# Fitting a nanobody to a bacterial DNA repair protein

How does a binder grip a surface where oily and charged groups lie side by side? This site on a bacterial methylated-DNA–protein-cysteine methyltransferase mixes leucine and isoleucine with glutamate and lysine, across helices and loops. Covering the oily groups releases ordered water, but covering the charges costs energy unless they find partners.

The target sequence: MTSIYTQNYQSPLGEIVIASDGTAITGLWLVGQRHFDIELEGCITDKDLPIFDEVSHWLDIYFTGNNPGEIPAVRMNGTPFQLEVWHILQTIPYGKLITYREVAELIAKKRGITKMSARAVGNAVGRNPVSILVPCHRVVGSDGKMTGYACGIERKVKLLKLENAL

The starting nanobody: QVQLVESGGGVVQAGGSLRLSCAASGSTDSIIIYAWYRQAPGNVRRLVAAILPSLGFTNYEDSVRGRFTISRDNAENTVSLQMNSLKPEDTAIYYCNVKTVDPETGIWRGSWGQGTQVTVSS

In silico complex, binder last:
């Protein structure tokens, strides 16, 4: 069985819990967010891992309002649909937005169907296990509404303002 | 894993064009995203353009939208960046990048080329 390691990171938006399997980031959550799905009791804390140094460095740059570039290695488990959505998120540049409708239209076209539910896309976006690194905060409503963010709308707005995306 | 070889960099006058090319070899079946990044002096590598071949989807940094076009030749495992209307601000080292998912472990990881210099003179 693979051990899961965690480390805390203090951010301007509050405390972040980072999880890793030893080589890749498997989770990143703002404390208090929805879908904070990790059993901390079984995790190993206070282990020095190169991946934790890498992500902490990345976050240090990010929270100064600068573009950190490529994210560290991540491992995400999910349904084929969730993974498809999360792959689209990985193409969204720093400071750029995409809409739930645009994501739904891309998937519908690929699948040869006329319409994909924007609600289903929103649910998948909200289930993103690696907040910030996988940029679910860059997905917005068609009218610019800030909906469906697991960390809450206030935190989503703060992340987007940090990126100069608003 | 995946090896990436870039070509096409050089010196060009403002308003000119260049076409960068990147050939991927090795475990190319695991590639999910092809991308171009660039690095100006004193900065980190920043995403310029990405293509998700499975959906035919492209995305671009705002500063290059309408001027740069990313494309992929699936037969050759080659990604290209056509750069038009070049500006001095586009001067950077351009890196080819791929995002792969290991089918056994599920690890999502980036791999880099060695970079090619693009210099735009005024």

Every structure and binding verdict here comes from computation rather than experiment. Residues are numbered sequentially along each chain, not by an antibody scheme. Each mutant is made from, and compared with, the best design so far, called the working design.

## 1. L55A

What would you expect L55A, in CDR2, to do to binding? Probably weaken it greatly, the prediction says. The binder's Leu55 rests against the target's helical Ile88 and Lys110, whereas the alanine mutant has no reliably modelled placement. Presumably a methyl group is too short to fill that space.

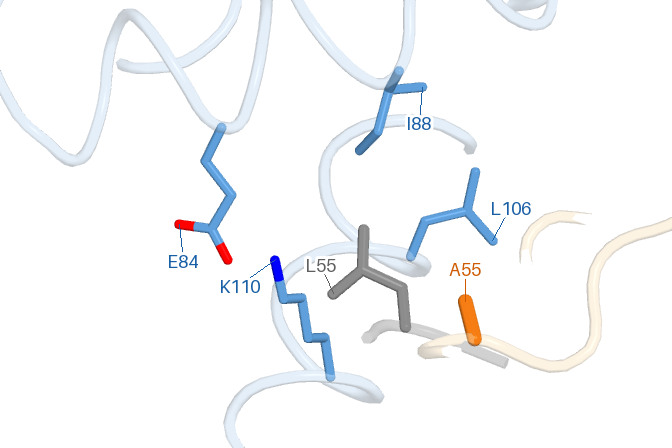
L55A, with the old side chain gray, the new one orange, and target residues Glu84, Ile88, Leu106 and Lys110 blue. Dashes in these pictures mark polar contacts in a single prediction; the discussion ignores those that don't recur across predictions.

## 2. N59Y

How does N59Y, also in CDR2, alter the interaction? The predicted interaction is sharply diminished. Asn59 hydrogen-bonds to the backbone of the target's Thr91 and lies against Thr91 and Pro93. With tyrosine the binding arrangement is uncertain, perhaps because a long ring cannot reproduce the short amide's bond.

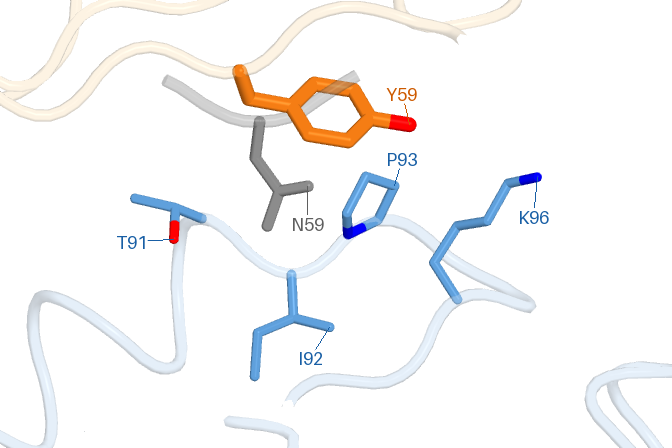
N59Y beside target residues Thr91, Ile92, Pro93 and Lys96.

## 3. I33G

Would I33G, in CDR1, help or hurt? Hurt, and badly, by the calculation. Ile33 covers the target's helical Gln90 and Thr91, and no convincing complex emerges with glycine. Lost packing and a floppier loop could both contribute.

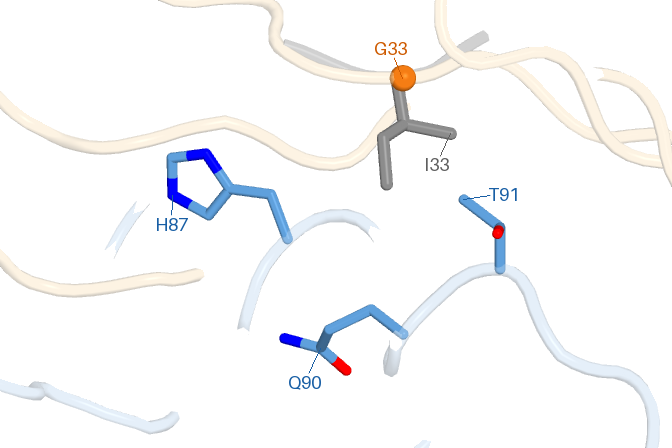
I33G with target residues His87, Gln90 and Thr91.

## 4. I33N

What should I33N do to binding strength, if anything? It is expected to weaken it. Asparagine only grazes the target's Thr91, giving up isoleucine's packing there and on Gln90. The binder's Gly110 also loses its backbone hydrogen bond to the target's Glu70. Similar size seems insufficient without nonpolar character.

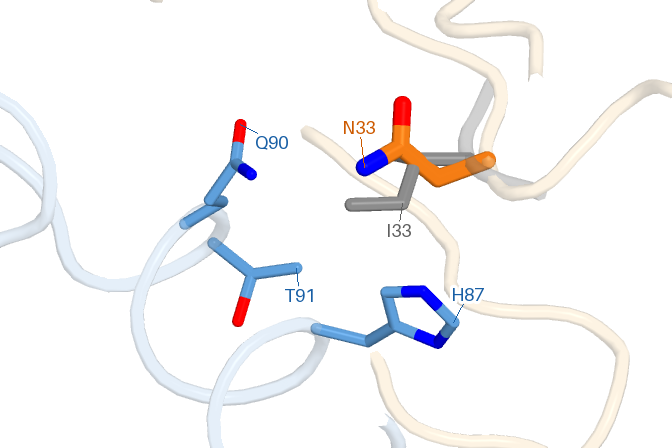
I33N with target residues His87, Gln90 and Thr91.

## 5. V101K

How does the CDR3 substitution V101K change the interaction? The modelled interaction is enhanced. Valine brushes the target's His87, while lysine brushes its Leu83 instead. Such faint contacts do not explain the gain. Lys101 joins the working design.

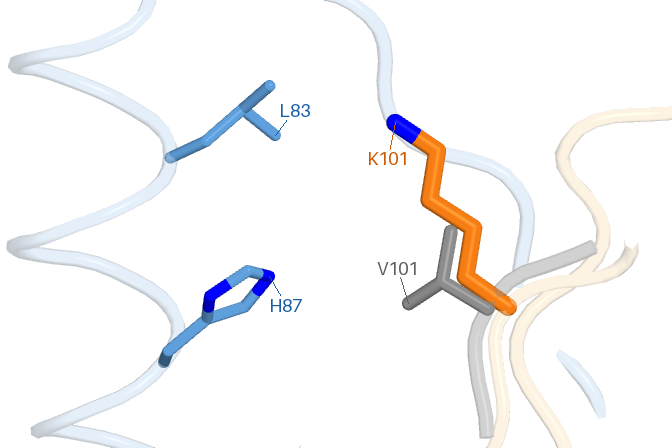
V101K near target residues Leu83 and His87.

## 6. I33N

With Lys101 in place, would I33N help or hurt? Hurt, with a large predicted loss. Asparagine again trades packing on the target's Gln90 and Thr91 for a glancing touch of Thr91. A new contact between the binder's Trp108 and the target's Met76 does not compensate, and Ile33 stays.

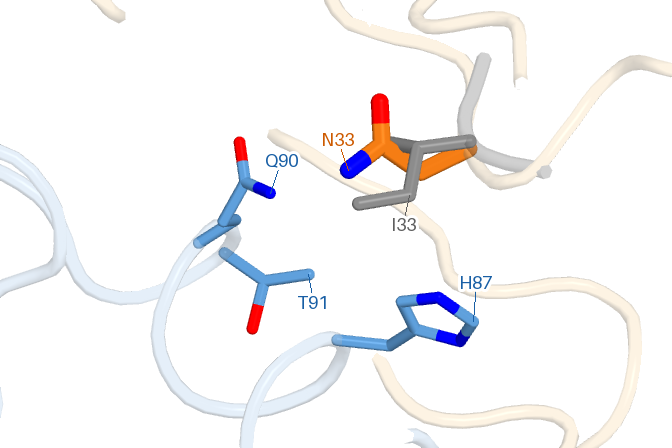
I33N in the Lys101 design, with target residues His87, Gln90 and Thr91.

## 7. W108G

What would you expect from W108G, in CDR3? Weaker binding is the prediction. Trp108 makes a backbone-to-backbone hydrogen bond with the target's loop residue Val74 and leans on Val74, His87 and Gln90. Glycine keeps only the hydrogen bond, which suggests that this bond needs some side-chain packing beside it.

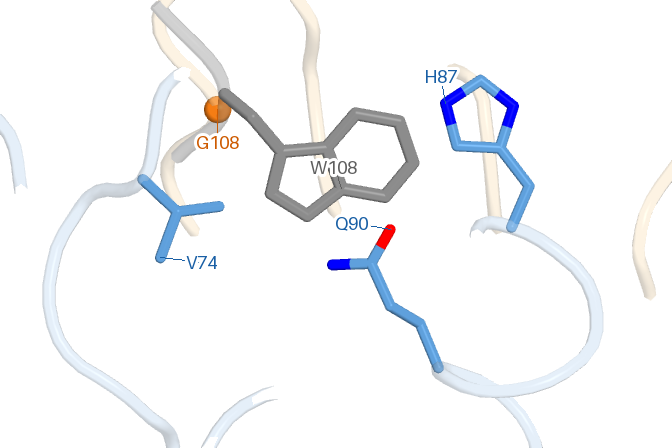
W108G with target residues Val74, His87 and Gln90.

## 8. L55F

How does L55F alter the interaction? The computed interaction is diminished. In this working design Leu55 meets the target's Glu84, Ile88 and Lys110. Phenylalanine keeps these and adds the target's Leu106 and Ile107. Touching more need not mean fitting better, and leucine's branched shape may suit these helices better than a flat ring.

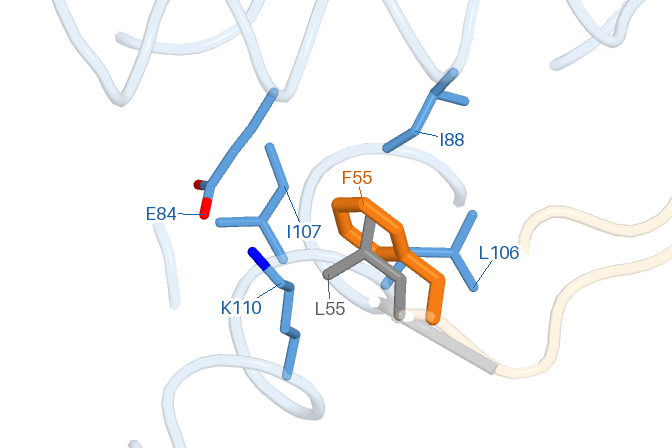
L55F among target residues Glu84, Ile88, Leu106, Ile107 and Lys110.

## 9. K99H

Would K99H, in CDR3, help or hurt? Hurt severely, in the model. Lys99 lies along the target's loop residue Glu70 and forms a salt bridge with it, while the mutant cannot be placed with confidence. Histidine is shorter and mostly neutral, so it probably cannot sustain that pairing.

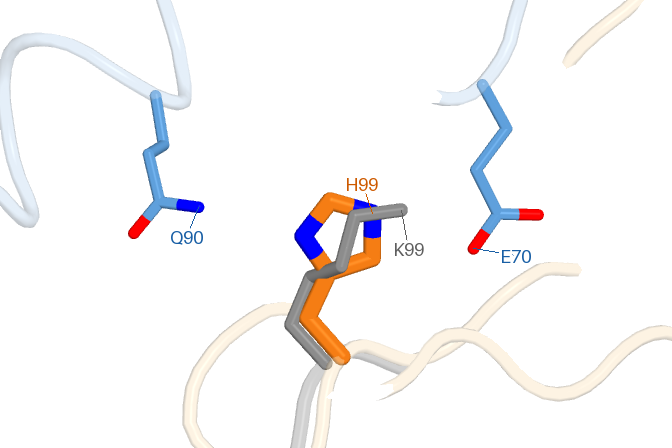
K99H with target residues Glu70 and Gln90.

## 10. S54Q

What might S54Q, in CDR2, do to binding? It is predicted to weaken it greatly. Ser54 hydrogen-bonds through its backbone to the target's Lys110, and glutamine leaves no dependable complex. Even a backbone contact may depend on a side chain small enough to let the loop settle.

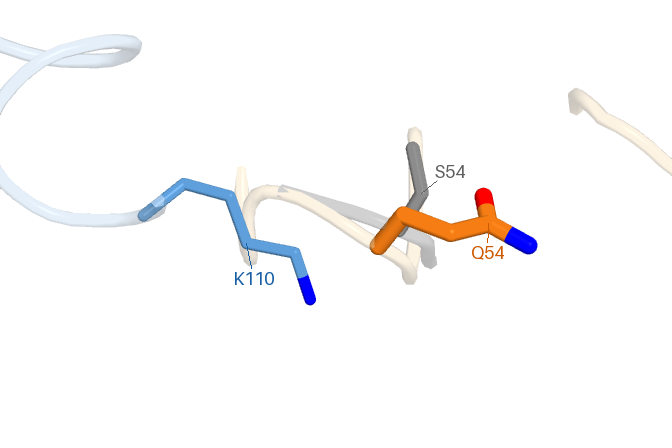
S54Q beside target residue Lys110.

## 11. T105Q

How does T105Q, in CDR3, affect the interaction? It is diminished, as calculated. Thr105 scarcely reaches the target's Arg75, whereas Gln105 hydrogen-bonds to it through the binder's backbone. The contacts do not account for the loss, and threonine stays.

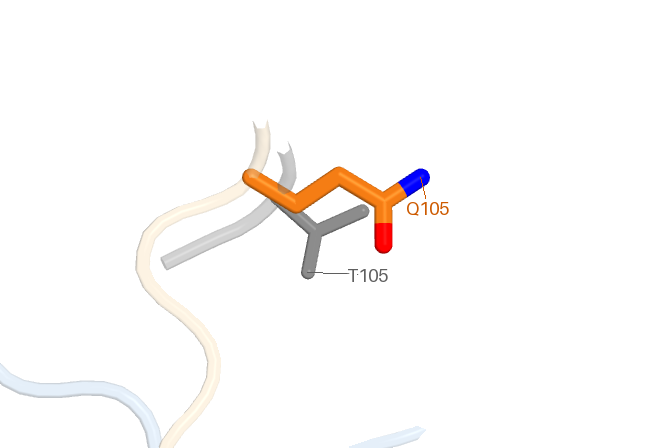
T105Q, with no target residue close enough to draw.

## 12. P53V

Would P53V, in CDR2, help or hurt? Help, according to the prediction. Neither residue holds a lasting contact with the target, so any explanation is indirect. Removing proline's ring may let neighbouring binder residues settle better. Val53 joins Lys101 in the working design.

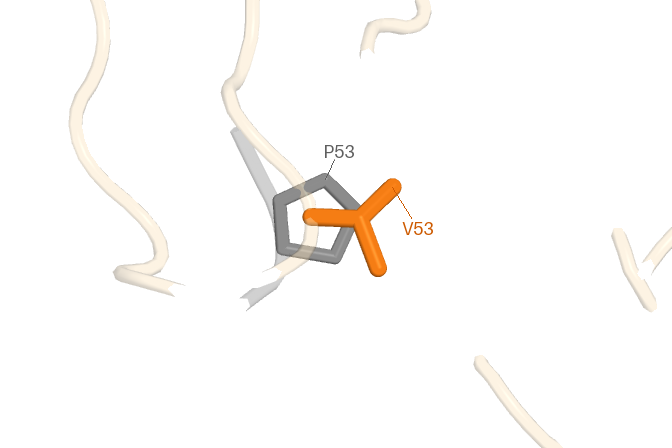
P53V, with no target residue within drawing range.

## 13. G110N

What would you expect G110N, in CDR3, to do? Much weaker binding is predicted. Gly110 now only skims the target's Glu70, whereas asparagine presses against it and hydrogen-bonds to it. However, the binder's Asn97 loses its hydrogen bond to Glu70, Lys99 its packing there, and Arg109 its packing on the target's Ala73. The new side chain seems to crowd out existing partners.

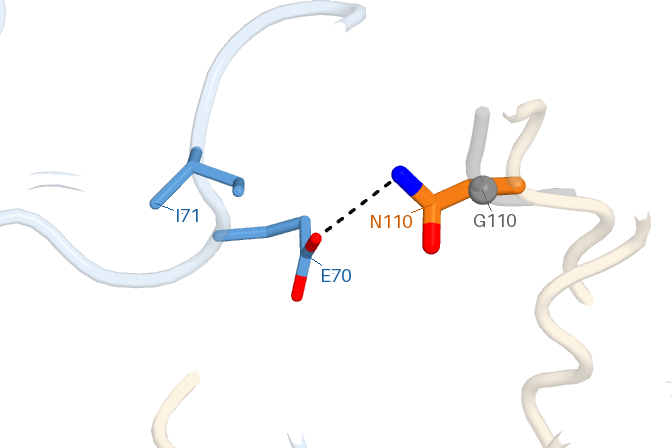
G110N with target residues Glu70 and Ile71.

## 14. A50S

How does A50S, in CDR2, alter the interaction? The modelled interaction is greatly diminished. Ala50 sits against the target's Thr91, and serine yields no trustworthy arrangement. Burying a hydroxyl without a partner is a plausible cost.

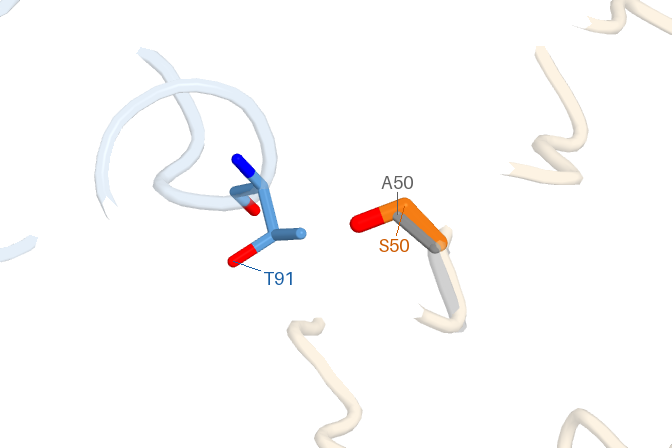
The A50S mutant laid onto the earlier design's pose, with target residue Thr91.

## 15. L55S

Would L55S help or hurt? Hurt a great deal, by the computation. Leucine contacts the target's Ile88 and Lys110, but serine retains only Lys110. Taken with alanine and phenylalanine, this suggests that Ile88 is best covered by a medium-sized aliphatic group.

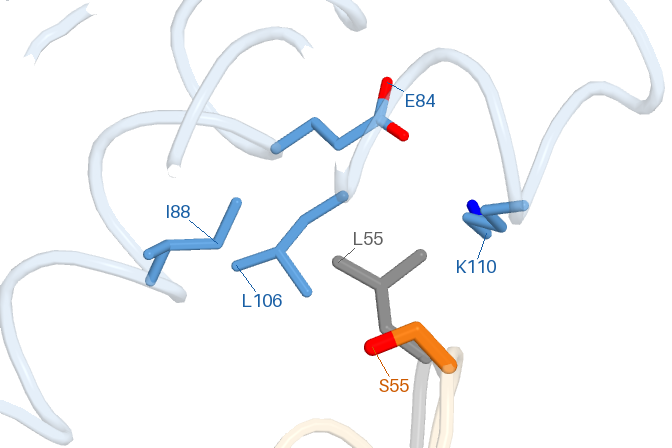
L55S with target residues Glu84, Ile88, Leu106 and Lys110.

## 16. W108I

What would you expect W108I to do to binding? Strengthen it greatly, the prediction says. Isoleucine keeps the backbone bond and packing with the target's Val74 but gives up His87 and Gln90. Elsewhere, the binder's Leu55 regains the target's Glu84, the backbone of its Tyr60 hydrogen-bonds to the target's Lys96, and its Lys99 loses packing on Glu70 while keeping the salt bridge.

Glycine lacked the Val74 packing, so that may be the contact that matters, while shedding the bulky ring may let the nanobody reseat. Ile108 is kept.

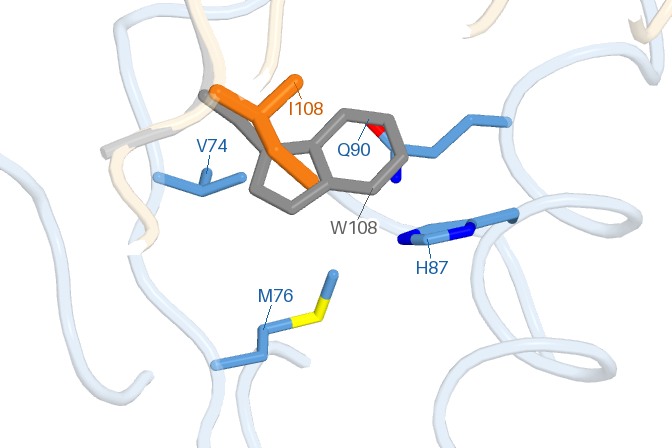
W108I with target residues Val74, Met76, His87 and Gln90.

## What this target wants

The best design overall is P53V/V101K/W108I, with a confidently modelled interface and far better predicted binding than the start.

Its sequence: QVQLVESGGGVVQAGGSLRLSCAASGSTDSIIIYAWYRQAPGNVRRLVAAILVSLGFTNYEDSVRGRFTISRDNAENTVSLQMNSLKPEDTAIYYCNVKTKDPETGIIRGSWGQGTQVTVSS

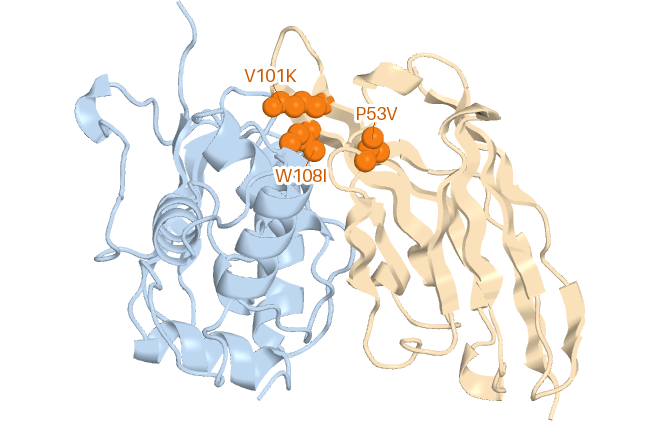
The whole final complex, with the target pale blue, the binder pale orange and the P53V/V101K/W108I side chains as orange spheres.

Against the target's helices, the predictions favor nonpolar binder side chains of closely matched size: Ile33 on Gln90 and Thr91, Ala50 on Thr91, and Leu55 on Ile88. They also favor compact polar residues nearby, with Asn59 bonding to the target's Thr91 and Ser54 offering its backbone to the target's Lys110.

Along the target's loops, they favor a positive Lys99 paired with Glu70, a glycine at binder position 110 that leaves room around that pair, and an aliphatic Ile108 backing up the backbone bond to Val74. The binder's Val53 and Lys101 are preferred too, although their contacts do not show why.

The predictions argue against shrinking the nonpolar anchors to alanine or glycine, making them polar, putting aromatic rings at binder positions 55 or 59, and putting glutamine at 54 or 105. They favor judging any added contact by how the whole interface fares.